The starting design was a 93-residue minibinder against phosphoribosyl-AMP cyclohydrolase from Methanosarcinales.

Target: MLMVAYMNDEALKKTLSTGTVHYWSRSRKKLWKKGESSGHLQILKEIFVDCDGDALLLKIEQKGGACHTGYRSCFYRSIDGKIIGERIFDPDEVY

Starting design: GSEEYVLVKYDFSEGKSSSSLFERILDILKEIAKEYSEKGKKATIETENGVIKLILEKDNGRVIVIIILSDGTIWIIRKKGKPFRITNVKSLQ

Computed backbone of the complex, before any changes:
């Protein structure tokens, strides 16, 4: 599991038509192409719909790291706050 | 190399508020096909053995194939990518 994000109709349409994952920023109310500035794109492989029909599970190929903090996964901390992931790039050199 | 996943929560606030996710997915696929046709590009429908194929030809000769199976499964195939499908989690069992 790499991250959690939102999609609306526009983000899903862009993702399907291009094969590169796009998300919807609820706070900024705009589409964003994942990895556009960093080059850390997410290439779509499969989509699954959850049983309640309100979530998607994406299987993707992650270029570089999914997290802007330099980790491959945004789930790099345990519940006690301990870092359990490995930083794979320097965010200051990418972002 | 293991499989990598993202959980996506769907924001239903835009568009038709009563539409299910599956209805929205179908409408989105129709919009993609319509936009392709509006650019004057070839779109072909083939039917064989209960399978419907929507073939979209790009200017550079690249092809997108959308396959609709009799059980409602939809596949999207790109020339330089693995095909992928959209399905209900319950139908995976």
């Amino acid at each position: 599991m790499l991250m959690v994000a939102y999609m609306n109709d526009e983000a899903l349409k862009k993702t399907l038509s291009t094969g590169t994952v796009h998300y919807w920023s609820r706070s900024r109310k705009k589409l964003w192409k994942k990895g556009e500035s960093s080059g850390h794109l997410q290439i779509l492989k499969e989509i699954f719909v959850d049983c309640d029909g309100d979530a998607l599970l994406l299987k993707i190929e992650q270029k570089g790291g999914a997290c802007h903090t330099g980790y491959r996964s945004c789930f790099y901390r345990s519940i006690d706050g301990k870092i359990i992931g490995e930083r794979i790039f320097d965010p200051d050199e990418v972002y | 190399g293991s499989e990598e996943y993202v959980l996506v929560k769907y924001d239903f606030s835009e568009g038709k508020s009563s539409s299910s996710l599956f209805e929205r997915i179908l409408d989105i696929l129709k919009e993609i096909a319509k936009e392709y046709s509006e650019k004057g590009k070839k779109a072909t429908i083939e039917t064989e053995n209960g399978v419907i194929k929507l073939i979209l030809e790009k200017d550079n000769g690249r092809v997108i194939v959308i396959i609709i199976l009799s059980d409602g499964t939809i596949w999207i195939i790109r020339k330089k990518g693995k095909p992928f499908r959209i399905t209900n989690v319950k139908s995976l069992q």

All structures and effects described here came from a structure prediction model, and real binding may differ.

The binder's first strand lay between two stretches of the target, hydrogen bonding through its backbone to L2–M7 on one side and D54–I60 on the other. Its first helix met target V49, L56 and the helix around K13. Below, residues belong to the binder unless labelled as the target's. Each design was made from the parent sequence, the best so far, and replaced it only by ranking higher.

## Design 1

With L7K, V8A, D27E and F84Y, predicted affinity stayed about the same. K7 lost the contact with target V4, and the smaller A8 withdrew from target Y6, L56 and L58, but both kept their backbone hydrogen bonds, which may explain the tolerance. Y84 left target L44 and K45, while position 27 remained off the interface.

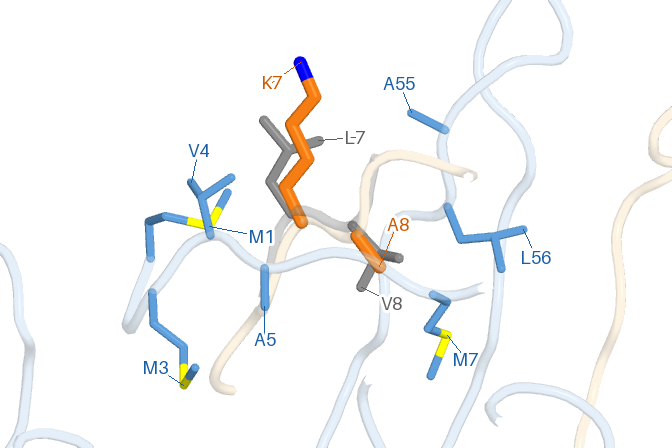
V8A and L7K near target M1, V4, M7 and L56, with old side chains gray, new ones orange and target residues blue. In every panel, a dashed line is a polar contact in that particular model; a bond that most other predictions lack is treated as absent in the text.

## Design 2

I74V left the ranking essentially unchanged. The shorter valine, in the fifth strand, gained side-chain contact and a backbone hydrogen bond with target I47, without evident benefit.

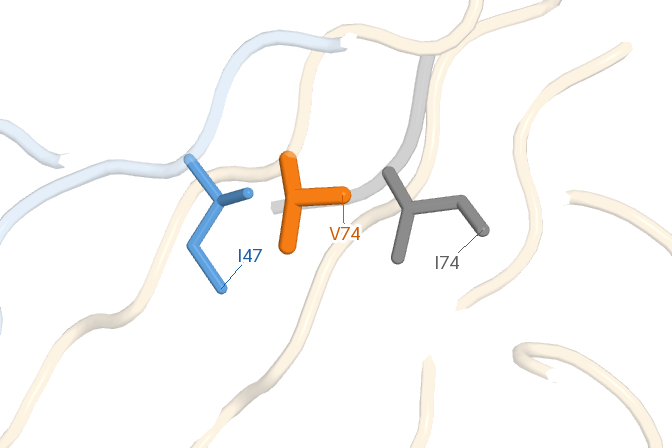
I74V beside target I47, with the old binder laid onto the new pose.

## Design 3

L21M increased predicted affinity and entered the parent sequence. This helix position kept target V49 and L56 but lost G53. Flexible, unbranched methionine may have let the binder settle differently, since L29 now reached target L16 and R78 hydrogen bonded to the backbone of target T18.

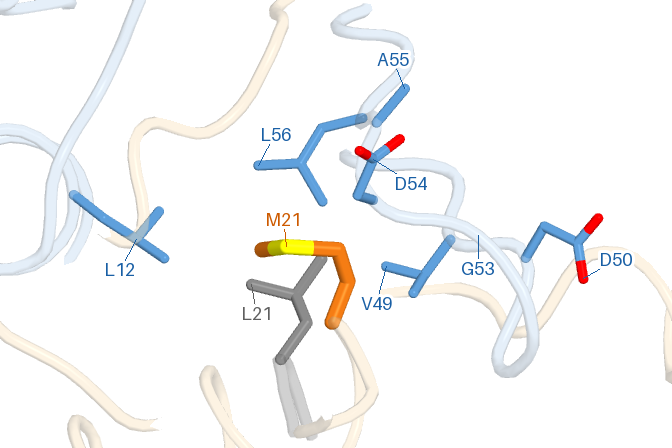
L21M near target V49, G53 and L56.

## Design 4

V8A, D11E, I64L and W75K together gave a better predicted binder, the new parent sequence. The longer E11 kept the salt bridge to target R26 and added a hydrogen bond to target W24. L64 reached target T18 and G19, and K75 met the oppositely charged target E46. A8 gave up target Y6 and L58. No single replacement could be credited.

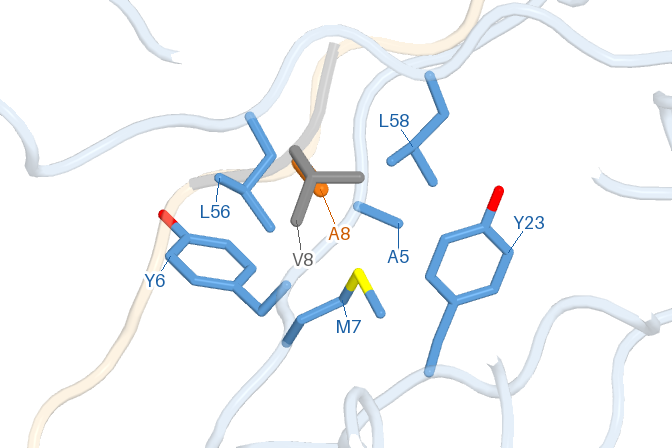
V8A near target Y6, M7, L56 and L58.

## Design 5

The design carrying I76F and R78V ranked lower. Bulky F76 reached target L16 and G19 but lost the backbone hydrogen bond to target K45. R78 had hydrogen bonded to the backbone of target G19 and L44, which the short, nonpolar valine side chain could not do. Either loss could have mattered.

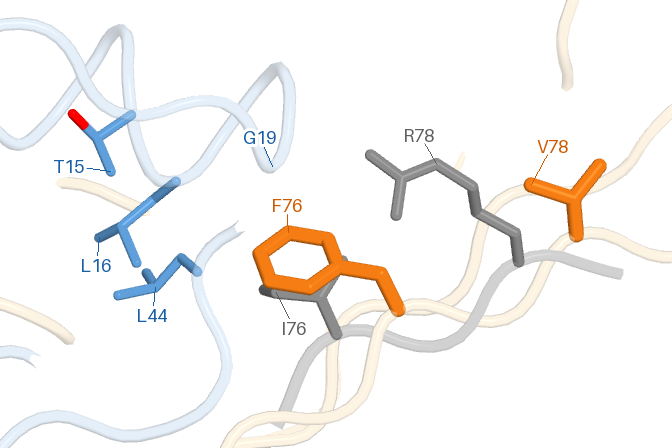
I76F and R78V near target L16, G19 and L44, with the old binder laid onto the new pose.

## Design 6

V6L made little difference to predicted affinity. Leucine retained valine's contacts with target M3 and Y23 and extended to target L58 and I60. This largely hydrophobic site apparently had room for a slightly longer aliphatic chain but did not reward it.

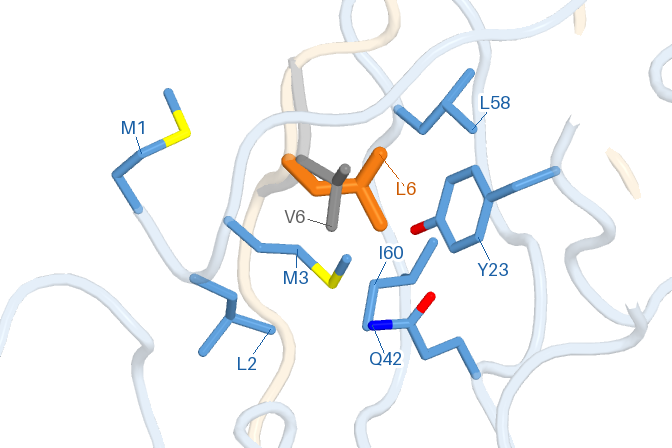
V6L among target M3, Y23, L58 and I60.

## Design 7

Combining E3Q, Y5G, K9L and E31D gave an equally good predicted binder. Salt bridges from positions 3, 9 and 31 to target K59, D54 and K13 disappeared, as did the Y5 ring's contacts with target M1, L57 and K59. The strand's backbone bonds survived, and new contacts, including L9 with target V4, may have compensated.

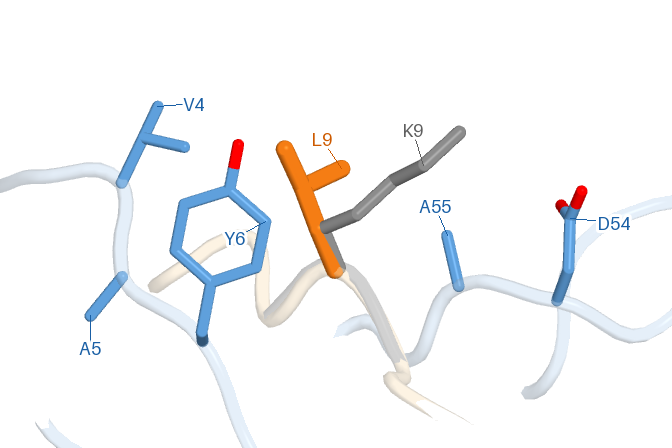
K9L near target V4, Y6 and D54.

## Design 8

Y10V with M21F was predicted to bind more weakly. Y10 had lain against target M7, N8 and L12 and hydrogen bonded to target N8 and D9, and valine lost all of this. F21 touched the same residues as methionine, so suspicion fell more on the missing tyrosine.

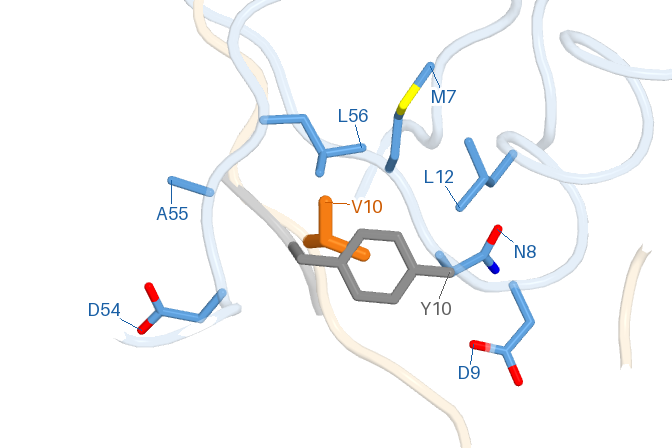
Y10V near target M7, N8, D9, L12 and L56.

## Design 9

Predicted affinity decreased with G1N and M21L. Position 1 only grazed target E61 before and after. L21 still met target V49 and L56, but Y10 lost its hydrogen bond to target N8. The result agreed with the earlier preference for methionine at 21.

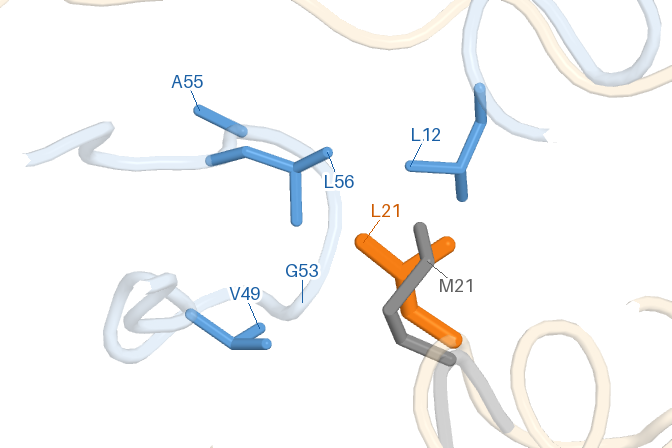
M21L near target V49 and L56.

## Design 10

E4I plus Y10A produced a poorer predicted binder. I4 stayed against target L2 and R72 but could not form glutamate's salt bridge with the arginine. A10 retained only target D54, giving up the ring's hydrophobic contacts and the hydrogen bonds to target N8 and D9. Both replacements could have contributed.

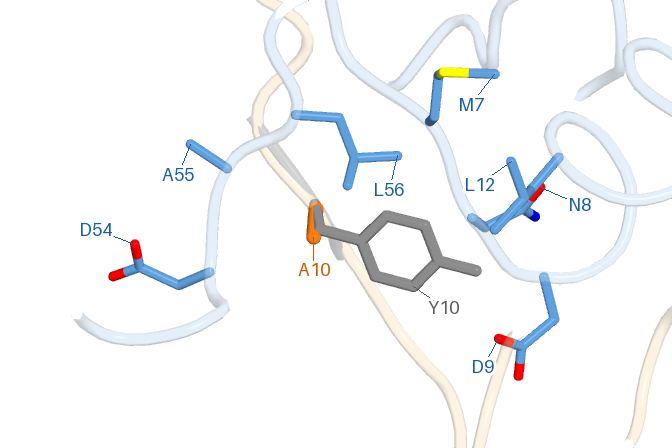
Y10A near target N8, D9, L12 and D54.

## Design 11

Y5W, E11D, I76Q and R78V made binding less likely, by the model. The larger W5 added target F48 and L58, and Q76 hydrogen bonded to the backbone of target L16. However, D11 lost the hydrogen bond to target W24, and V78 again made no lasting contact. These losses apparently outweighed the gains.

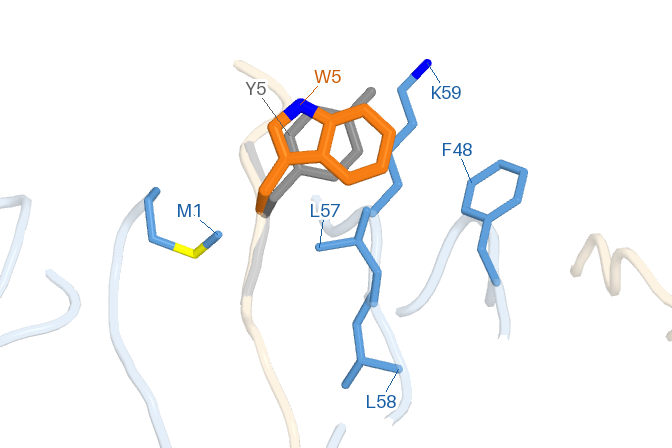
Y5W near target M1, F48, L57 and K59.

## Design 12

With Y10R and E11Q, predicted affinity decreased sharply. R10 bonded to the backbone of target G53, abandoning the site formed by target M7, N8, D9 and L12. Uncharged Q11 stayed beside target R26 without a salt bridge. Losing these neighboring interactions together may explain the size of the drop.

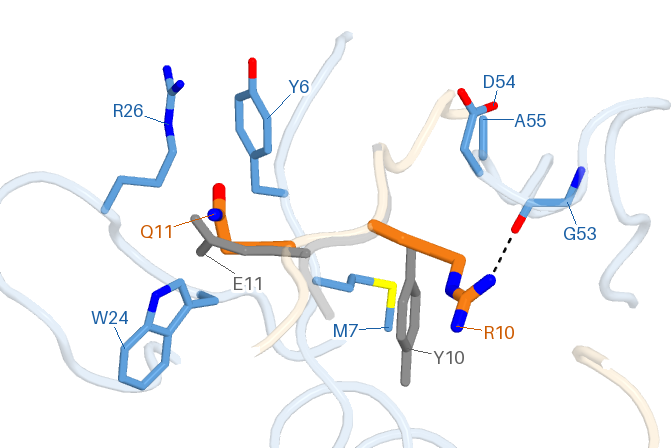
Y10R and E11Q near target M7, R26, G53 and D54.

## Design 13

V6Y ranked far lower. Tyrosine kept target M3 and the backbone bond to target L58, but left target Y23 for Q42 and I60. A rigid ring with a polar tip probably fitted poorly where valine and leucine had both been accepted.

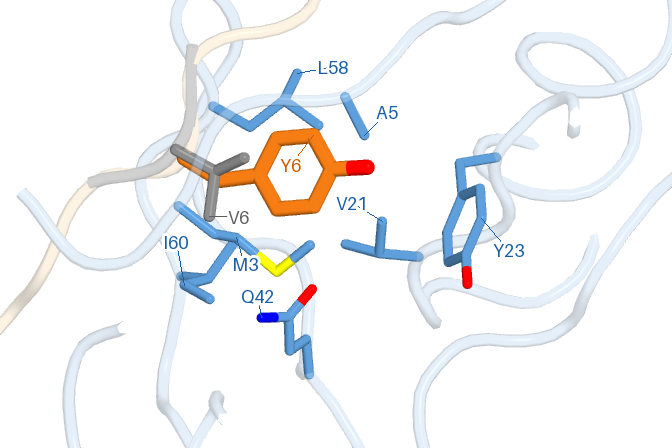
V6Y among target M3, Y23, Q42 and I60.

## Design 14

I28V was predicted to bind more weakly. Valine still touched target L12 and K13, though nearby I25 lost target L12. The contacts explained little, but removing a methylene group may have loosened the fit between the helices.

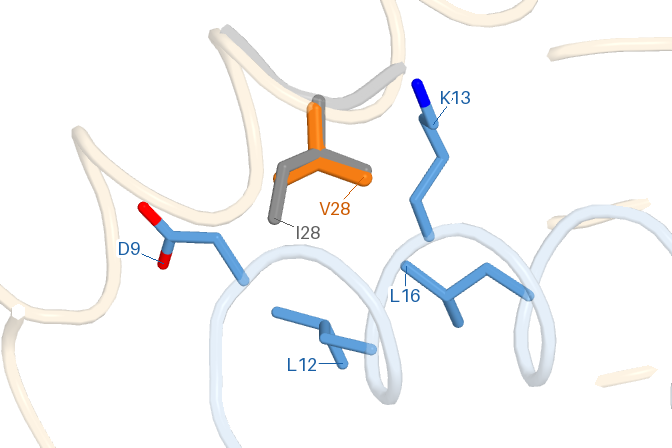
I28V beside target L12 and K13.

## Design 15

E3K and Y5F ranked level with the parent sequence. Reversing the charge at position 3 removed the salt bridge to target K59. F5 kept tyrosine's contacts with target M1, L57 and K59, suggesting that the hydroxyl was dispensable.

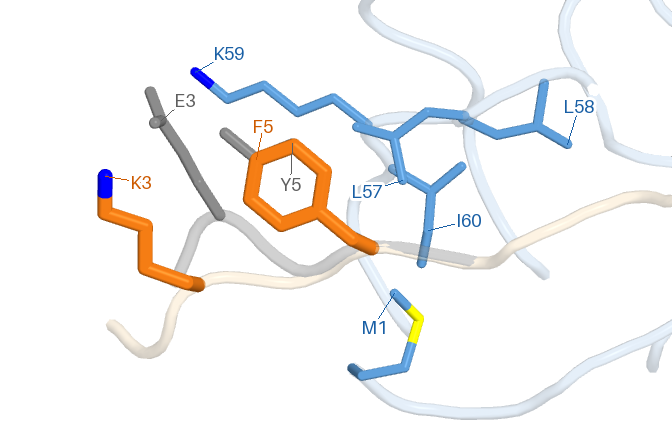
Y5F and E3K near target M1, L57 and K59.

## Design 16

R78M alone decreased predicted affinity. Methionine is long but cannot donate side-chain hydrogen bonds, and it merely brushed target T18. Arginine's bonds to the backbone of target G19 and L44 therefore seemed valuable, despite the like charge of target K45 nearby. This also fitted both designs containing R78V.

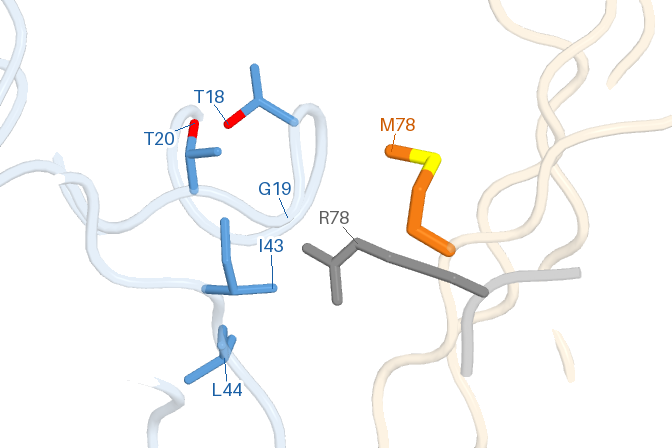
R78M near target T18, G19 and L44.

## Design 17

V6H gave a much poorer predicted binder. Histidine touched target M3, Y23, L58 and I60, as leucine had, and added hydrogen bonds to target M3 and Y23. Yet neighboring Y5 lost its backbone bond to target L2. As with tyrosine, a polar ring seemed ill suited to this site, despite its extra contacts.

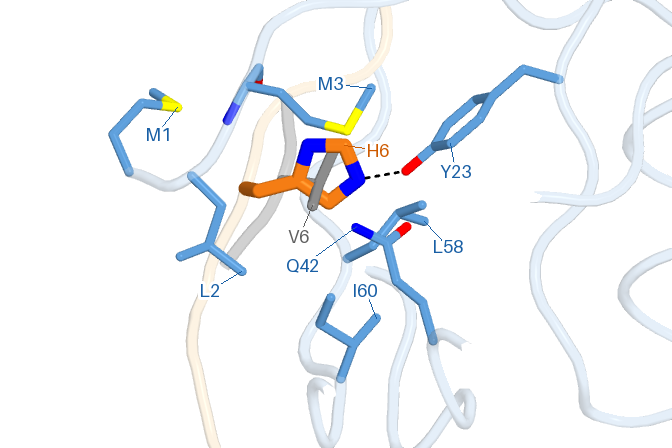
V6H among target M3, Y23, L58 and I60.

## Design 18

E3K by itself left predicted affinity about where it was. Lysine lost the salt bridge and nearly all contact with target K59. In a loop near the chain's start, it could probably move away from the like charge at little cost.

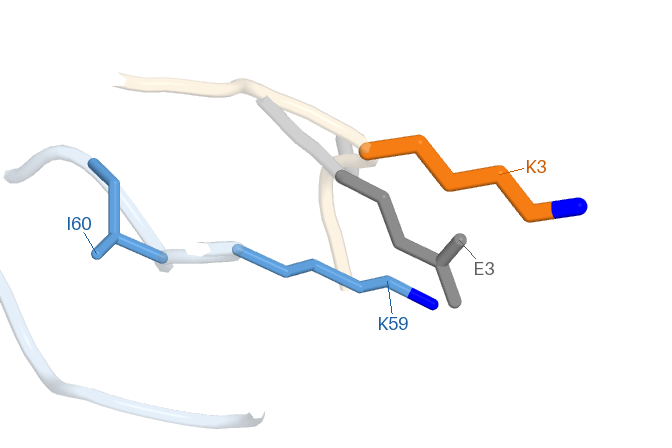
E3K near target K59 and I60.

## Design 19

L29M with I74V ranked higher and became the parent sequence. M29 lost leucine's faint contact with target L16, V74 held target I47 as isoleucine had, and K75 gained a salt bridge to target E46. That bridge had also appeared in designs that ranked no higher, and I74V had been neutral in an earlier parent, so the contacts left the gain unexplained.

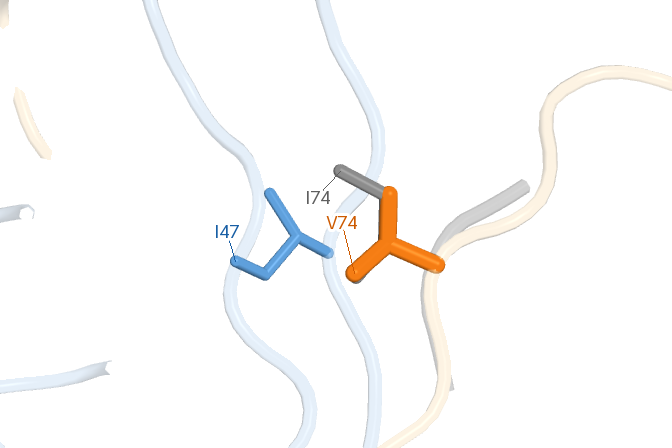
I74V beside target I47.

## What the predictions favored

Design 19 was the best overall, carrying V8A, D11E, L21M, L29M, I64L, I74V and W75K. It ranked far above the starting design and had a confidently predicted interface.

Final design: GSEEYVLAKYEFSEGKSSSSMFERILDIMKEIAKEYSEKGKKATIETENGVIKLILEKDNGRVLVIIILSDGTVKIIRKKGKPFRITNVKSLQ

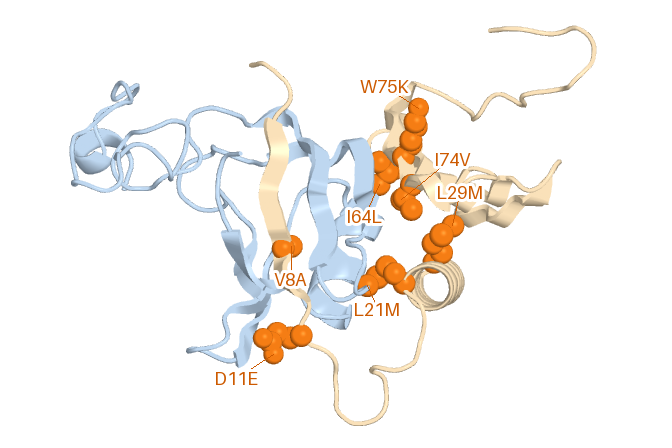
The final complex, with the target pale blue, the binder pale orange and side chains that differ from the start as orange spheres.

The predictions favored a binder that paired its first strand with the target's backbone, supported by the first helix and fifth strand. Position 6 needed a modest aliphatic side chain, valine or leucine, against target M3 and Y23. Tyrosine suited position 10, combining a ring against target M7 and L12 with hydrogen bonds to target N8 and D9, although it was never replaced alone. Glutamate at 11, facing target R26, had similarly indirect support.

In the helix, the model preferred methionine at 21 against target V49 and L56, and isoleucine over valine at 28. At 78 it favored arginine, able to hydrogen bond to the target backbone around G19. The charge at 3 and the side chain at 5 appeared to matter little. The changes to avoid were polar rings at 6, loss of the tyrosine at 10, shortening at 28 and nonpolar side chains at 78.